Nanobody design against an Enterobacterales glycine betaine ABC transporter substrate-binding protein

The target is an ABC-type glycine betaine transport system substrate-binding domain-containing protein from Enterobacterales.

Target sequence, possibly a single domain: MRLTSRLLGLLSATLLFTASVHAAPLILATKSFTEQHILSALTVQYLQKKGFQVQPQTNIATVISRNAMINKQVDMTWEYTGTSLIIFNHIKERMTPEQSYETVKRLDAKHGLVWLKPADMNNTYAFAMQRKRAEDEHINTMTF

Starting nanobody, numbered sequentially rather than by an antibody scheme: EVQLVESGGGLVQAGGSLRLSCVASGIDVSKRLLAWYRQPPGNERDWVATIFGELDVYADSVKGRFTVSRDNAKNTLYLQMNSLEPEDTATYYCWDMKGNIWGQGTLVTVSS

Computed backbone of the complex, before any changes:
């Protein structure tokens, strides 16, 4: 009769063990050119203010960055929507920047990637994340 | 039409301070990603600092010595440069990322 009360107490104590353990660092693939380093530095500061650790990995070429995200070796990157549209999704049709973003967002979702478009920062770049990591960390927007 | 106009450059002794200004027109500095770059004599243009929203980020070579800020009422971007070194000698430019617009630059010379 008292064994059930101890099991309930253990479950309650387990629920009180809200681990304050920080999640593994978010890995940010960063290409070698200056705009990538600026966006990386802003992203690091933004996410650190929200309680995340971020590790940029520098000098990561575009194709390597894409494959690493699909294979869950990096979590996020800044990428040209036109590169994903043309190089990765093989779409040759001319599109407006907005059409390109929406098309890439739809097509890349099938590869486990999510695209986030921050407000009016840059018309040619958008932020891509590995979907499972974005969901696990509750990252739905990038609003600097 | 977007225009950026830098000023405040000049000759300063090593260890001294300068404040650069970049007056913007045609944009609202409070809503833009703005940066300072510099071009040392005979070298390529290097990133110095960026401000966007409440975030400010710096190149390692200037961290702790330089501060980027803005005055939204004056639509002006600033670069406060302290503890200047001869290696800081360069033409300094402000840059608007969205428009890809550069100012004309202002020369800073740091003498030993």
């Amino acid at each position: 009769m008292r064994l059930t009360s101890r099991l309930l107490g253990l479950l309650s104590a387990t629920l009180l063990f809200t681990a304050s353990v920080h999640a593994a660092p978010l890995i940010l693939a960063t290409k070698s050119f200056t705009e990538q380093h600026i966006l990386s530095a802003l992203t690091v500061q933004y996410l650190q203010k929200k309680g995340f650790q971020v590790q940029p990995q520098t000098n990561i070429a575009t194709v390597i960055s894409r494959n690493a995200m699909i294979n869950k070796q990096v979590d996020m990157t800044w990428e040209y929507t036109g590169t994903s549209l043309i190089i990765f999704n093989h779409i040759k049709e001319r599109m407006t920047p907005e059409q390109s973003y929406e098309t890439v967002k739809r097509l890349d979702a099938k590869h486990g990637l999510v695209w986030l478009k921050p407000a009016d920062m840059n018309n040619t770049y958008a932020f891509a994340m590995q979907r499972k990591r974005a969901e696990d960390e509750h990252i739905n927007t990038m609003t600097f | 039409e977007v225009q950026l106009v830098e000023s405040g450059g000049g000759l300063v002794q090593a260890g001294g301070s300068l404040r650069l200004s970049c007056v913007a027109s045609g944009i609202d500095v409070s809503k833009r990603l703005l940066a300072w770059y510099r071009q040392p004599p005979g070298n390529e243009r290097d990133w110095v600092a960026t401000i966007f929203g409440e975030l400010d980020v710096y190149a390692d070579s200037v961290k702790g010595r330089f501060t980027v800020s803005r005055d939204n009422a004056k639509n002006t971007l600033y670069l406060q440069m302290n503890s200047l070194e001869p290696e800081d000698t360069a033409t300094y430019y402000c840059w608007d990322m969205k428009g890809n617009i550069w100012g004309q630059g202002t020369l800073v010379t740091v003498s030993s």

All structures and binding effects described here are computed, not measured.

Round 1. The binder mutation p.Asn100Lys is expected to help. Asn100, in CDR3, has no stable contact with the target, whereas the longer, positively charged lysine forms a salt bridge with target Glu35. That pairing is a likely source of the gain, along with new contacts from binder Phe52, Met97 and Lys98. This design becomes the incumbent, the best so far and the base for further mutations.

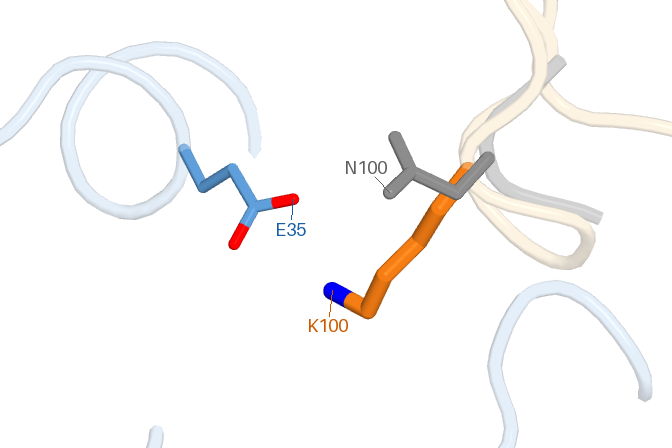
The p.Asn100Lys site and target Glu35, with the old side chain gray, the new one orange and target residues blue, as in all close-ups. Each close-up shows one of several predicted models, with close polar atoms joined by dashes; the description keeps to bonds found in a majority of the models.

Round 2. Together, p.Leu33Val/p.Val57Ile are predicted to be very harmful. In CDR1, Val33 still meets target Leu42 and Met121, as leucine does. In CDR2, Ile57 keeps target Ala41 and Leu42 but loses Gln45, and binder Glu54 loses its backbone hydrogen bond to target Lys49. Such modest changes do not readily explain so large a drop.

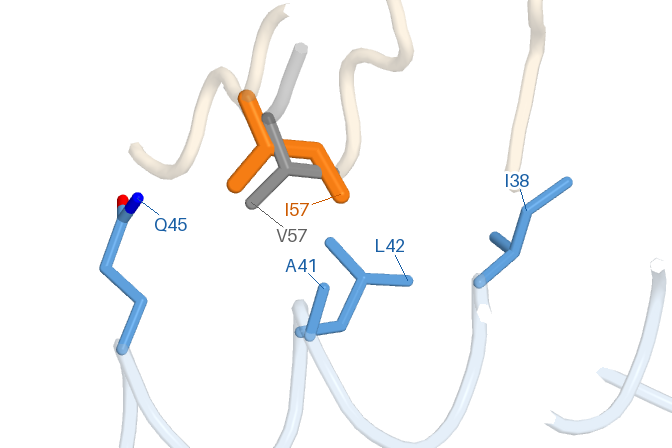
The p.Val57Ile site with target Ile38, Ala41, Leu42 and Gln45.

Round 3. The pair p.Asp56Glu/p.Lys98His is expected to hurt. Position 56 in CDR2 bonds to target Gln45 through its backbone with either side chain. In CDR3, Lys98 forms a salt bridge with target Asp120 and rests against Asn122 and Asn123, while the shorter, mostly neutral histidine only grazes this loop. Losing the charge pair plausibly outweighs the hydrogen bonds gained elsewhere, though neither mutation is tested alone.

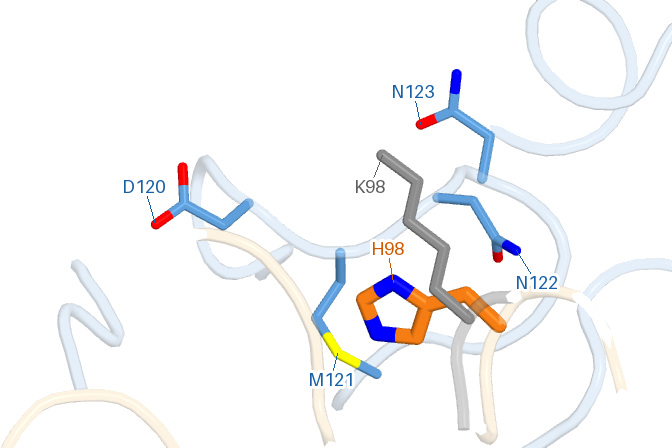
The p.Lys98His site with target Asp120, Met121, Asn122 and Asn123.

Round 4. The CDR2 triple p.Glu54Tyr/p.Leu55Tyr/p.Asp56Gly is predicted to be severely harmful. In the incumbent, Leu55 nestles among target Leu42, Gln45, Tyr46, Lys49 and Phe144, and its two neighbors make backbone hydrogen bonds to target Lys49 and Gln45. The mutant cannot be placed reliably on the target, so its contacts are unknown. Two bulky rings and a flexible glycine may disrupt the loop's fit.

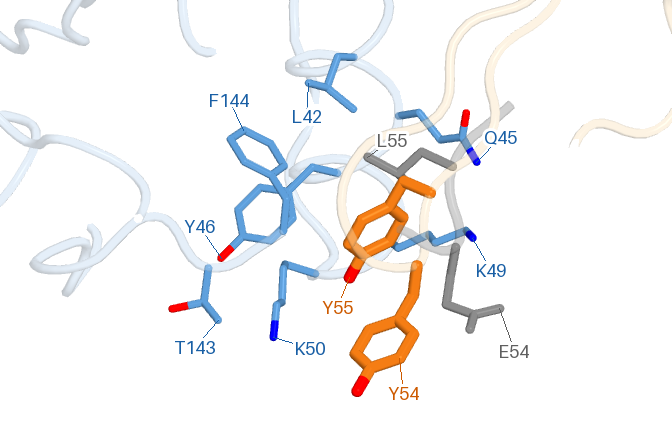
The p.Leu55Tyr and p.Glu54Tyr sites with target Leu42, Gln45, Tyr46, Lys49 and Phe144.

Round 5. Combining p.Glu54Asp/p.Asp56Glu/p.Met97Lys is expected to hurt badly. Asp54 gives up the backbone bond to target Lys49, while Glu56 retains the one to Gln45. In CDR3, Met97 lies against target Leu39 and Tyr125; lysine instead pairs with target Glu35 and touches Met121. Binder Leu33, Tyr37 and Thr50 each lose a contact, suggesting that the new salt bridge comes with a poorer overall fit.

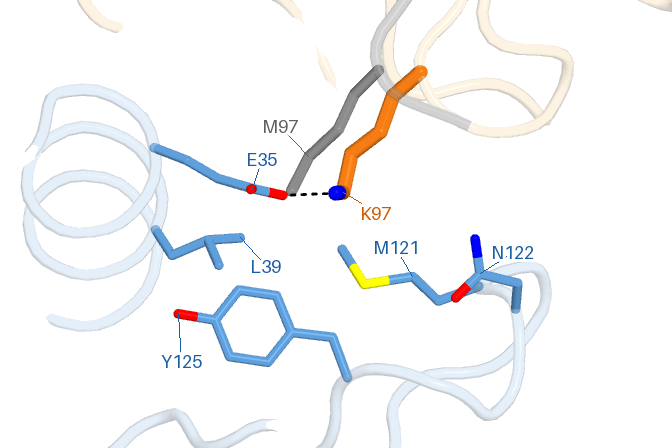
The p.Met97Lys site with target Glu35, Leu39, Met121 and Tyr125.

Round 6. The set p.Gly53Arg/p.Glu54Asp/p.Met97Asn is predicted to be helpful. Where Gly53 in CDR2 has no lasting contact, arginine forms a salt bridge with target Asp120 and leans on Phe144. Asp54 keeps the backbone bond to target Lys49 and adds a salt bridge to it. Asn97 trades methionine's nonpolar contacts for hydrogen bonds to target Tyr125 and the Asn122 backbone. Each mutation adds polar pairing, so none can take sole credit. All three enter the incumbent.

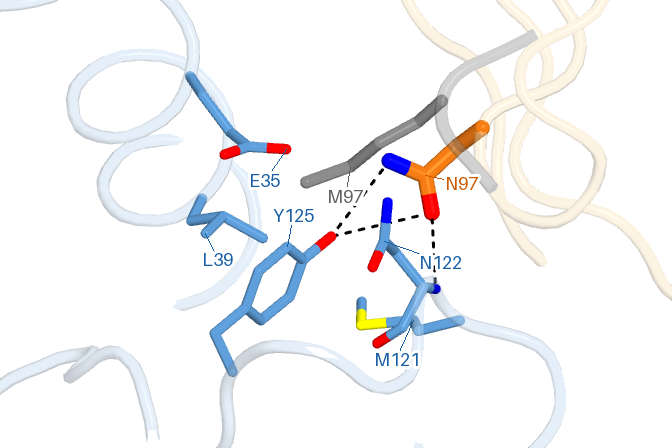
The p.Met97Asn site with target Glu35, Leu39, Asn122 and Tyr125.

Round 7. With p.Val57Ile/p.Asn97Leu, the change is expected to hurt substantially. Ile57 adds target Gln45 to its contacts with Ala41 and Leu42. Leu97, whose side chain cannot form hydrogen bonds, abandons target Asn122 and Tyr125 and sits against the charged Glu35. Binder Arg53 also loses its salt bridge. Extra packing elsewhere apparently cannot replace these polar links, although Ile57, shared with round 2, may contribute to the drop.

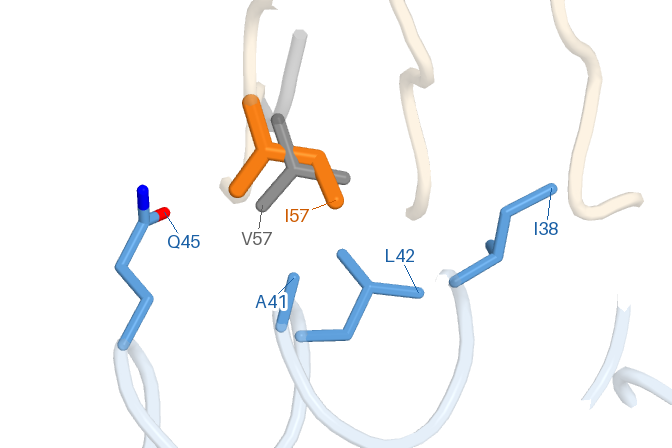
The p.Val57Ile site with target Ile38, Ala41, Leu42 and Gln45.

Round 8. The mutations p.Leu33Arg/p.Asp54Thr are predicted to be harmful. Leu33's contacts with target Leu42 and Met121 and Asp54's bonds to Lys49 disappear as the nanobody adopts a different pose. Arg33 now bonds to target Pro25, Gln73 and Asp75, close to the like-charged Arg133, and Thr54 bonds to target Gln57. A charge on a nonpolar patch, combined with a lost salt bridge, may make the original site unattractive.

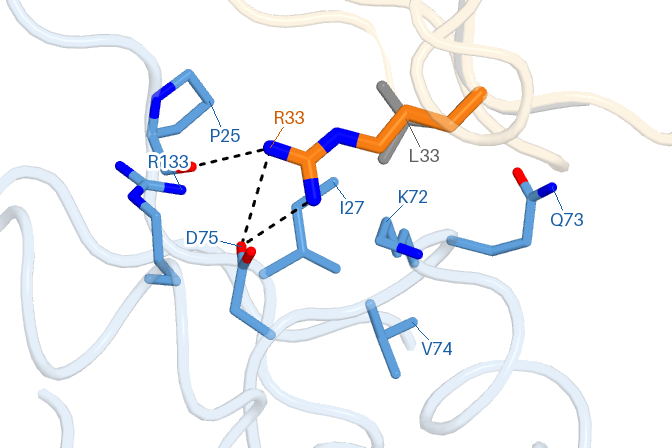
The p.Leu33Arg site, with the old binder laid onto the new pose, near target Pro25, Gln73, Asp75 and Arg133.

Round 9. The combination p.Asp28Thr/p.Ser30Gly/p.Asp56Thr is expected to hurt. CDR1 positions 28 and 30 have no persistent target contact before or after, and Thr56 preserves the backbone bond to target Gln45. The effects seem indirect: CDR3 gains contacts, but binder Arg53 loses its salt bridge to target Asp120, and binder Thr50 and Asp54 each lose a contact.

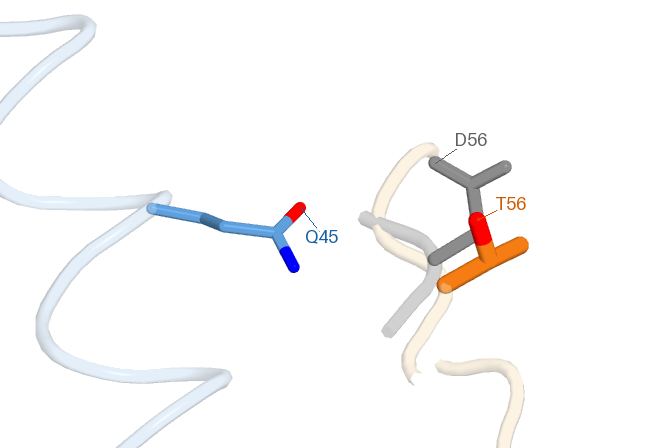
The p.Asp56Thr site with target Gln45.

Round 10. The pair p.Asp56Thr/p.Gly99Leu is expected to help. Thr56 again keeps the backbone bond to target Gln45, and CDR3 position 99 stays out of regular contact as either residue. Binder Lys98 gains a backbone hydrogen bond to target Asn122, while a few CDR2 contacts lapse. The contacts do not clearly explain the gain, though replacing glycine might stiffen CDR3. Both mutations join the incumbent, which casts suspicion on the CDR1 changes in round 9.

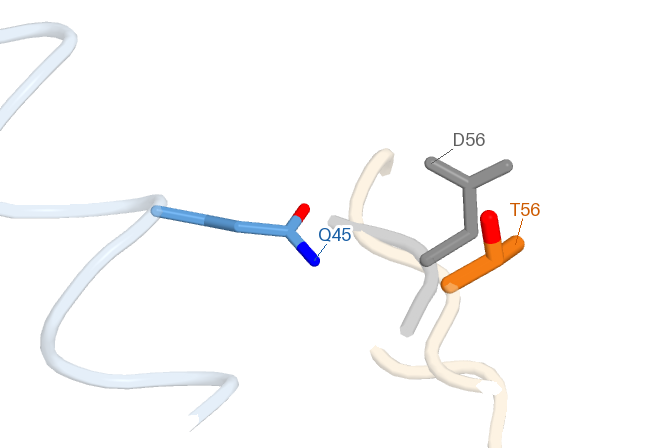
The p.Asp56Thr site and its target neighbor Gln45.

Round 11. In CDR2, p.Phe52Asn/p.Leu55Met is predicted to be strongly harmful. The Phe52 ring covers target Leu42, Met121 and Phe144, whereas the small, polar asparagine only brushes the last two. Met55 holds target Tyr46 and Phe144 but lets go of Leu42 and Lys49. Binder Leu33, Arg53 and Asn97 also lose interactions, suggesting that this hydrophobic core supports the polar contacts around it.

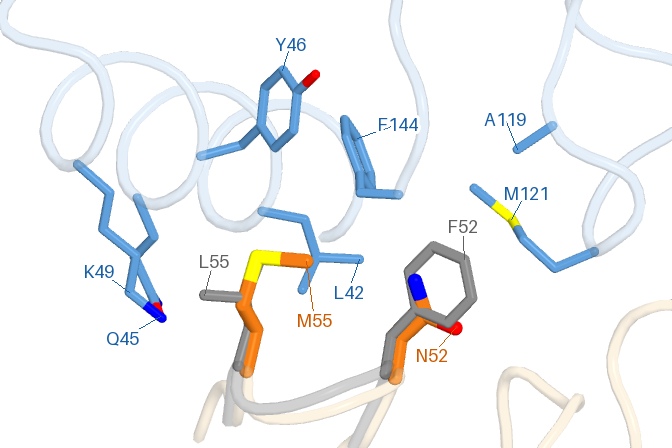
The p.Leu55Met and p.Phe52Asn sites with target Leu42, Tyr46, Lys49, Met121 and Phe144.

Round 12. At the same positions, p.Phe52Arg/p.Leu55Asp is expected to hurt greatly. Arg52 forms a salt bridge with target Asp120 and both touches and bonds to Phe144, while Asp55 pairs with target Lys49. However, neither covers target Leu42 any longer, binder Asp54 loses its own bridge to Lys49, and CDR3 loses hydrogen bonds. Charges aimed at already paired partners seem a poor exchange for buried nonpolar surface.

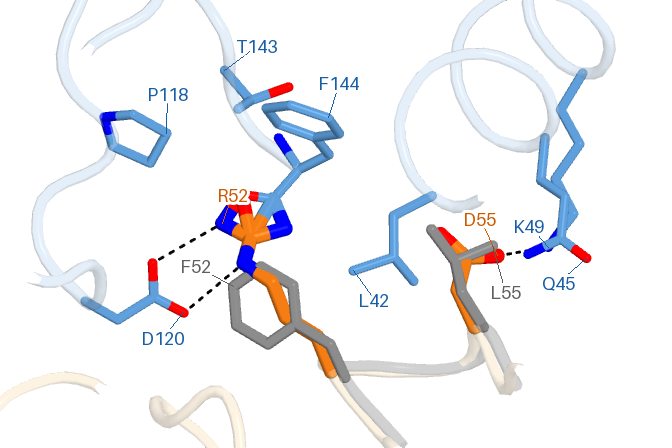
The p.Phe52Arg and p.Leu55Asp sites with target Leu42, Lys49, Asp120 and Phe144.

Round 13. The CDR3 pair p.Asn97Asp/p.Lys100Asn is predicted to be helpful. Asp97 keeps asparagine's hydrogen bonds to target Asn122 and Tyr125 and fits more closely against both, despite the like charge of target Glu35 nearby. A carboxylate is a strong hydrogen bond acceptor, which may suit this spot. Lys100 by now only rests on target Asn122, without its bridge from round 1, so returning to an asparagine that makes slight contact probably costs little. Both mutations pass into the incumbent.

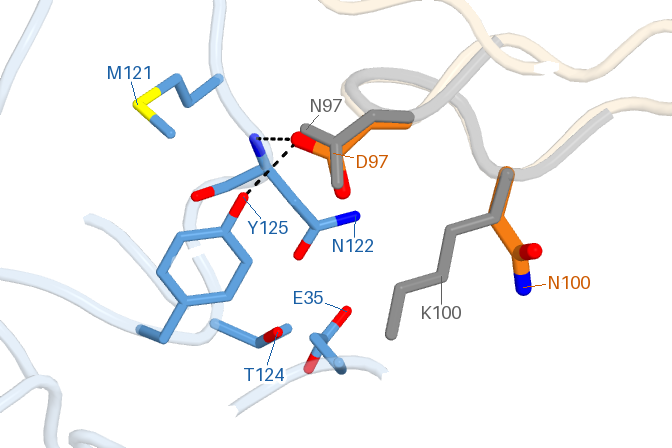
The p.Asn97Asp and p.Lys100Asn sites with target Glu35, Asn122 and Tyr125.

Round 14. Introducing p.Leu55Gln/p.Asp97Lys is predicted to be highly harmful. The nanobody shifts to another pose: Gln55 leaves leucine's pocket for target Gln57 and Asn59, and Lys97 leaves target Asn122 and Tyr125 for a salt bridge with Asp75, near the like-charged Arg133. Altering a hydrophobic anchor and a polar one together probably leaves too little to hold the original site.

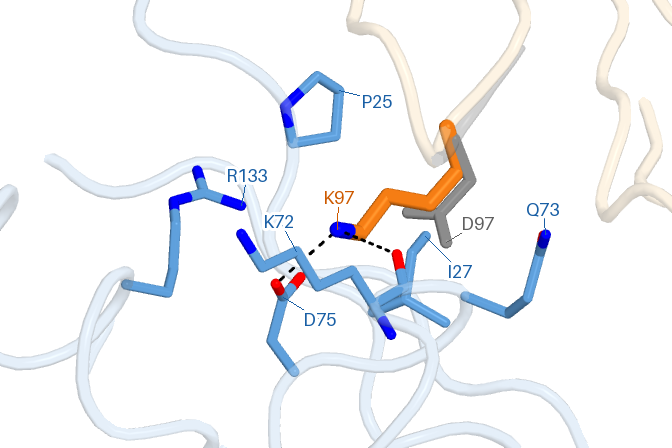
The p.Asp97Lys site, with the old binder laid onto the new pose, near target Ile27, Lys72, Gln73, Asp75 and Arg133.

Round 15. On its own, p.Asp54Val is expected to hurt. The aspartate's salt bridge to target Lys49 gives way to a glancing contact, and binder Leu33 loses target Met121. This single mutation isolates position 54 and supports the inference that its negative charge is useful opposite the lysine.

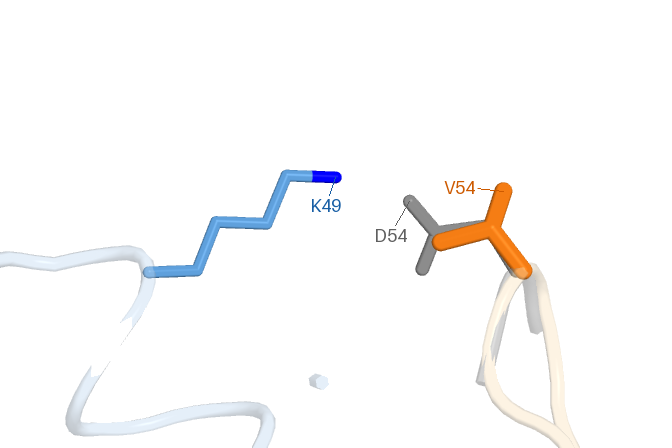
The p.Asp54Val site with target Lys49.

Round 16. The reversions p.Arg53Gly/p.Thr56Asp are predicted to be harmful. Position 56 keeps its backbone bond to target Gln45, but glycine removes the arginine's salt bridge to target Asp120 and most of its contact with Phe144. Binder Lys98 picks up Asp120, yet binder Leu33 and Phe52 each lose a hydrophobic contact. The missing arginine is the more visible cause, though it is not isolated.

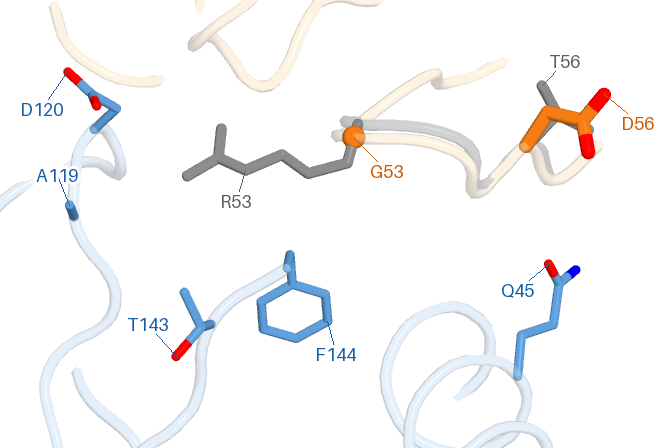
The p.Arg53Gly and p.Thr56Asp sites with target Gln45, Asp120 and Phe144.

The best design overall comes from round 13 and carries p.Gly53Arg/p.Glu54Asp/p.Asp56Thr/p.Met97Asp/p.Gly99Leu relative to the start. It is predicted to bind far better than the starting nanobody, with a confidently modelled interface.

Final sequence: EVQLVESGGGLVQAGGSLRLSCVASGIDVSKRLLAWYRQPPGNERDWVATIFRDLTVYADSVKGRFTVSRDNAKNTLYLQMNSLEPEDTATYYCWDDKLNIWGQGTLVTVSS

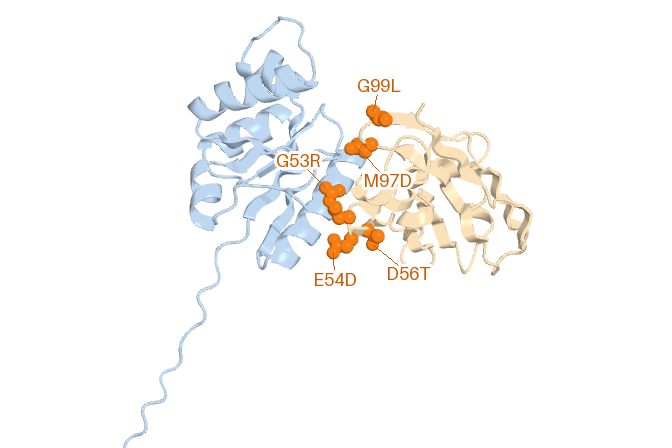
The whole final complex, with the target pale blue, the binder pale orange and side chains that differ from the start as orange spheres.

Against this target, the predictions favor a hydrophobic center bordered by well-matched polar groups. Binder Leu33, Phe52, Leu55 and Val57 cover the patch around target Leu42, which includes Ala41, Tyr46, Met121 and Phe144, while binder Trp47 and Thr50 cover target Ile38. Around that center, they favor arginine at binder position 53 for target Asp120, aspartate at 54 for target Lys49, and a short hydrogen-bonding side chain, aspartate or asparagine, at 97 for target Asn122 and Tyr125. Binder Lys98 is worth keeping against the target's Asp120 to Asn122 loop. Position 56 bonds through its backbone, with threonine the retained choice, and Leu99 is retained without a clear structural explanation.

The predictions disfavor polar or charged replacements at binder positions 33, 52 and 55, tyrosines at 54 and 55, isoleucine at 57, lysine or leucine at 97, and valine at 54. Except for the last, these appear only alongside other mutations, so individual blame is uncertain. A new salt bridge is not expected to pay off when it displaces the hydrophobic core or the existing hydrogen bonds.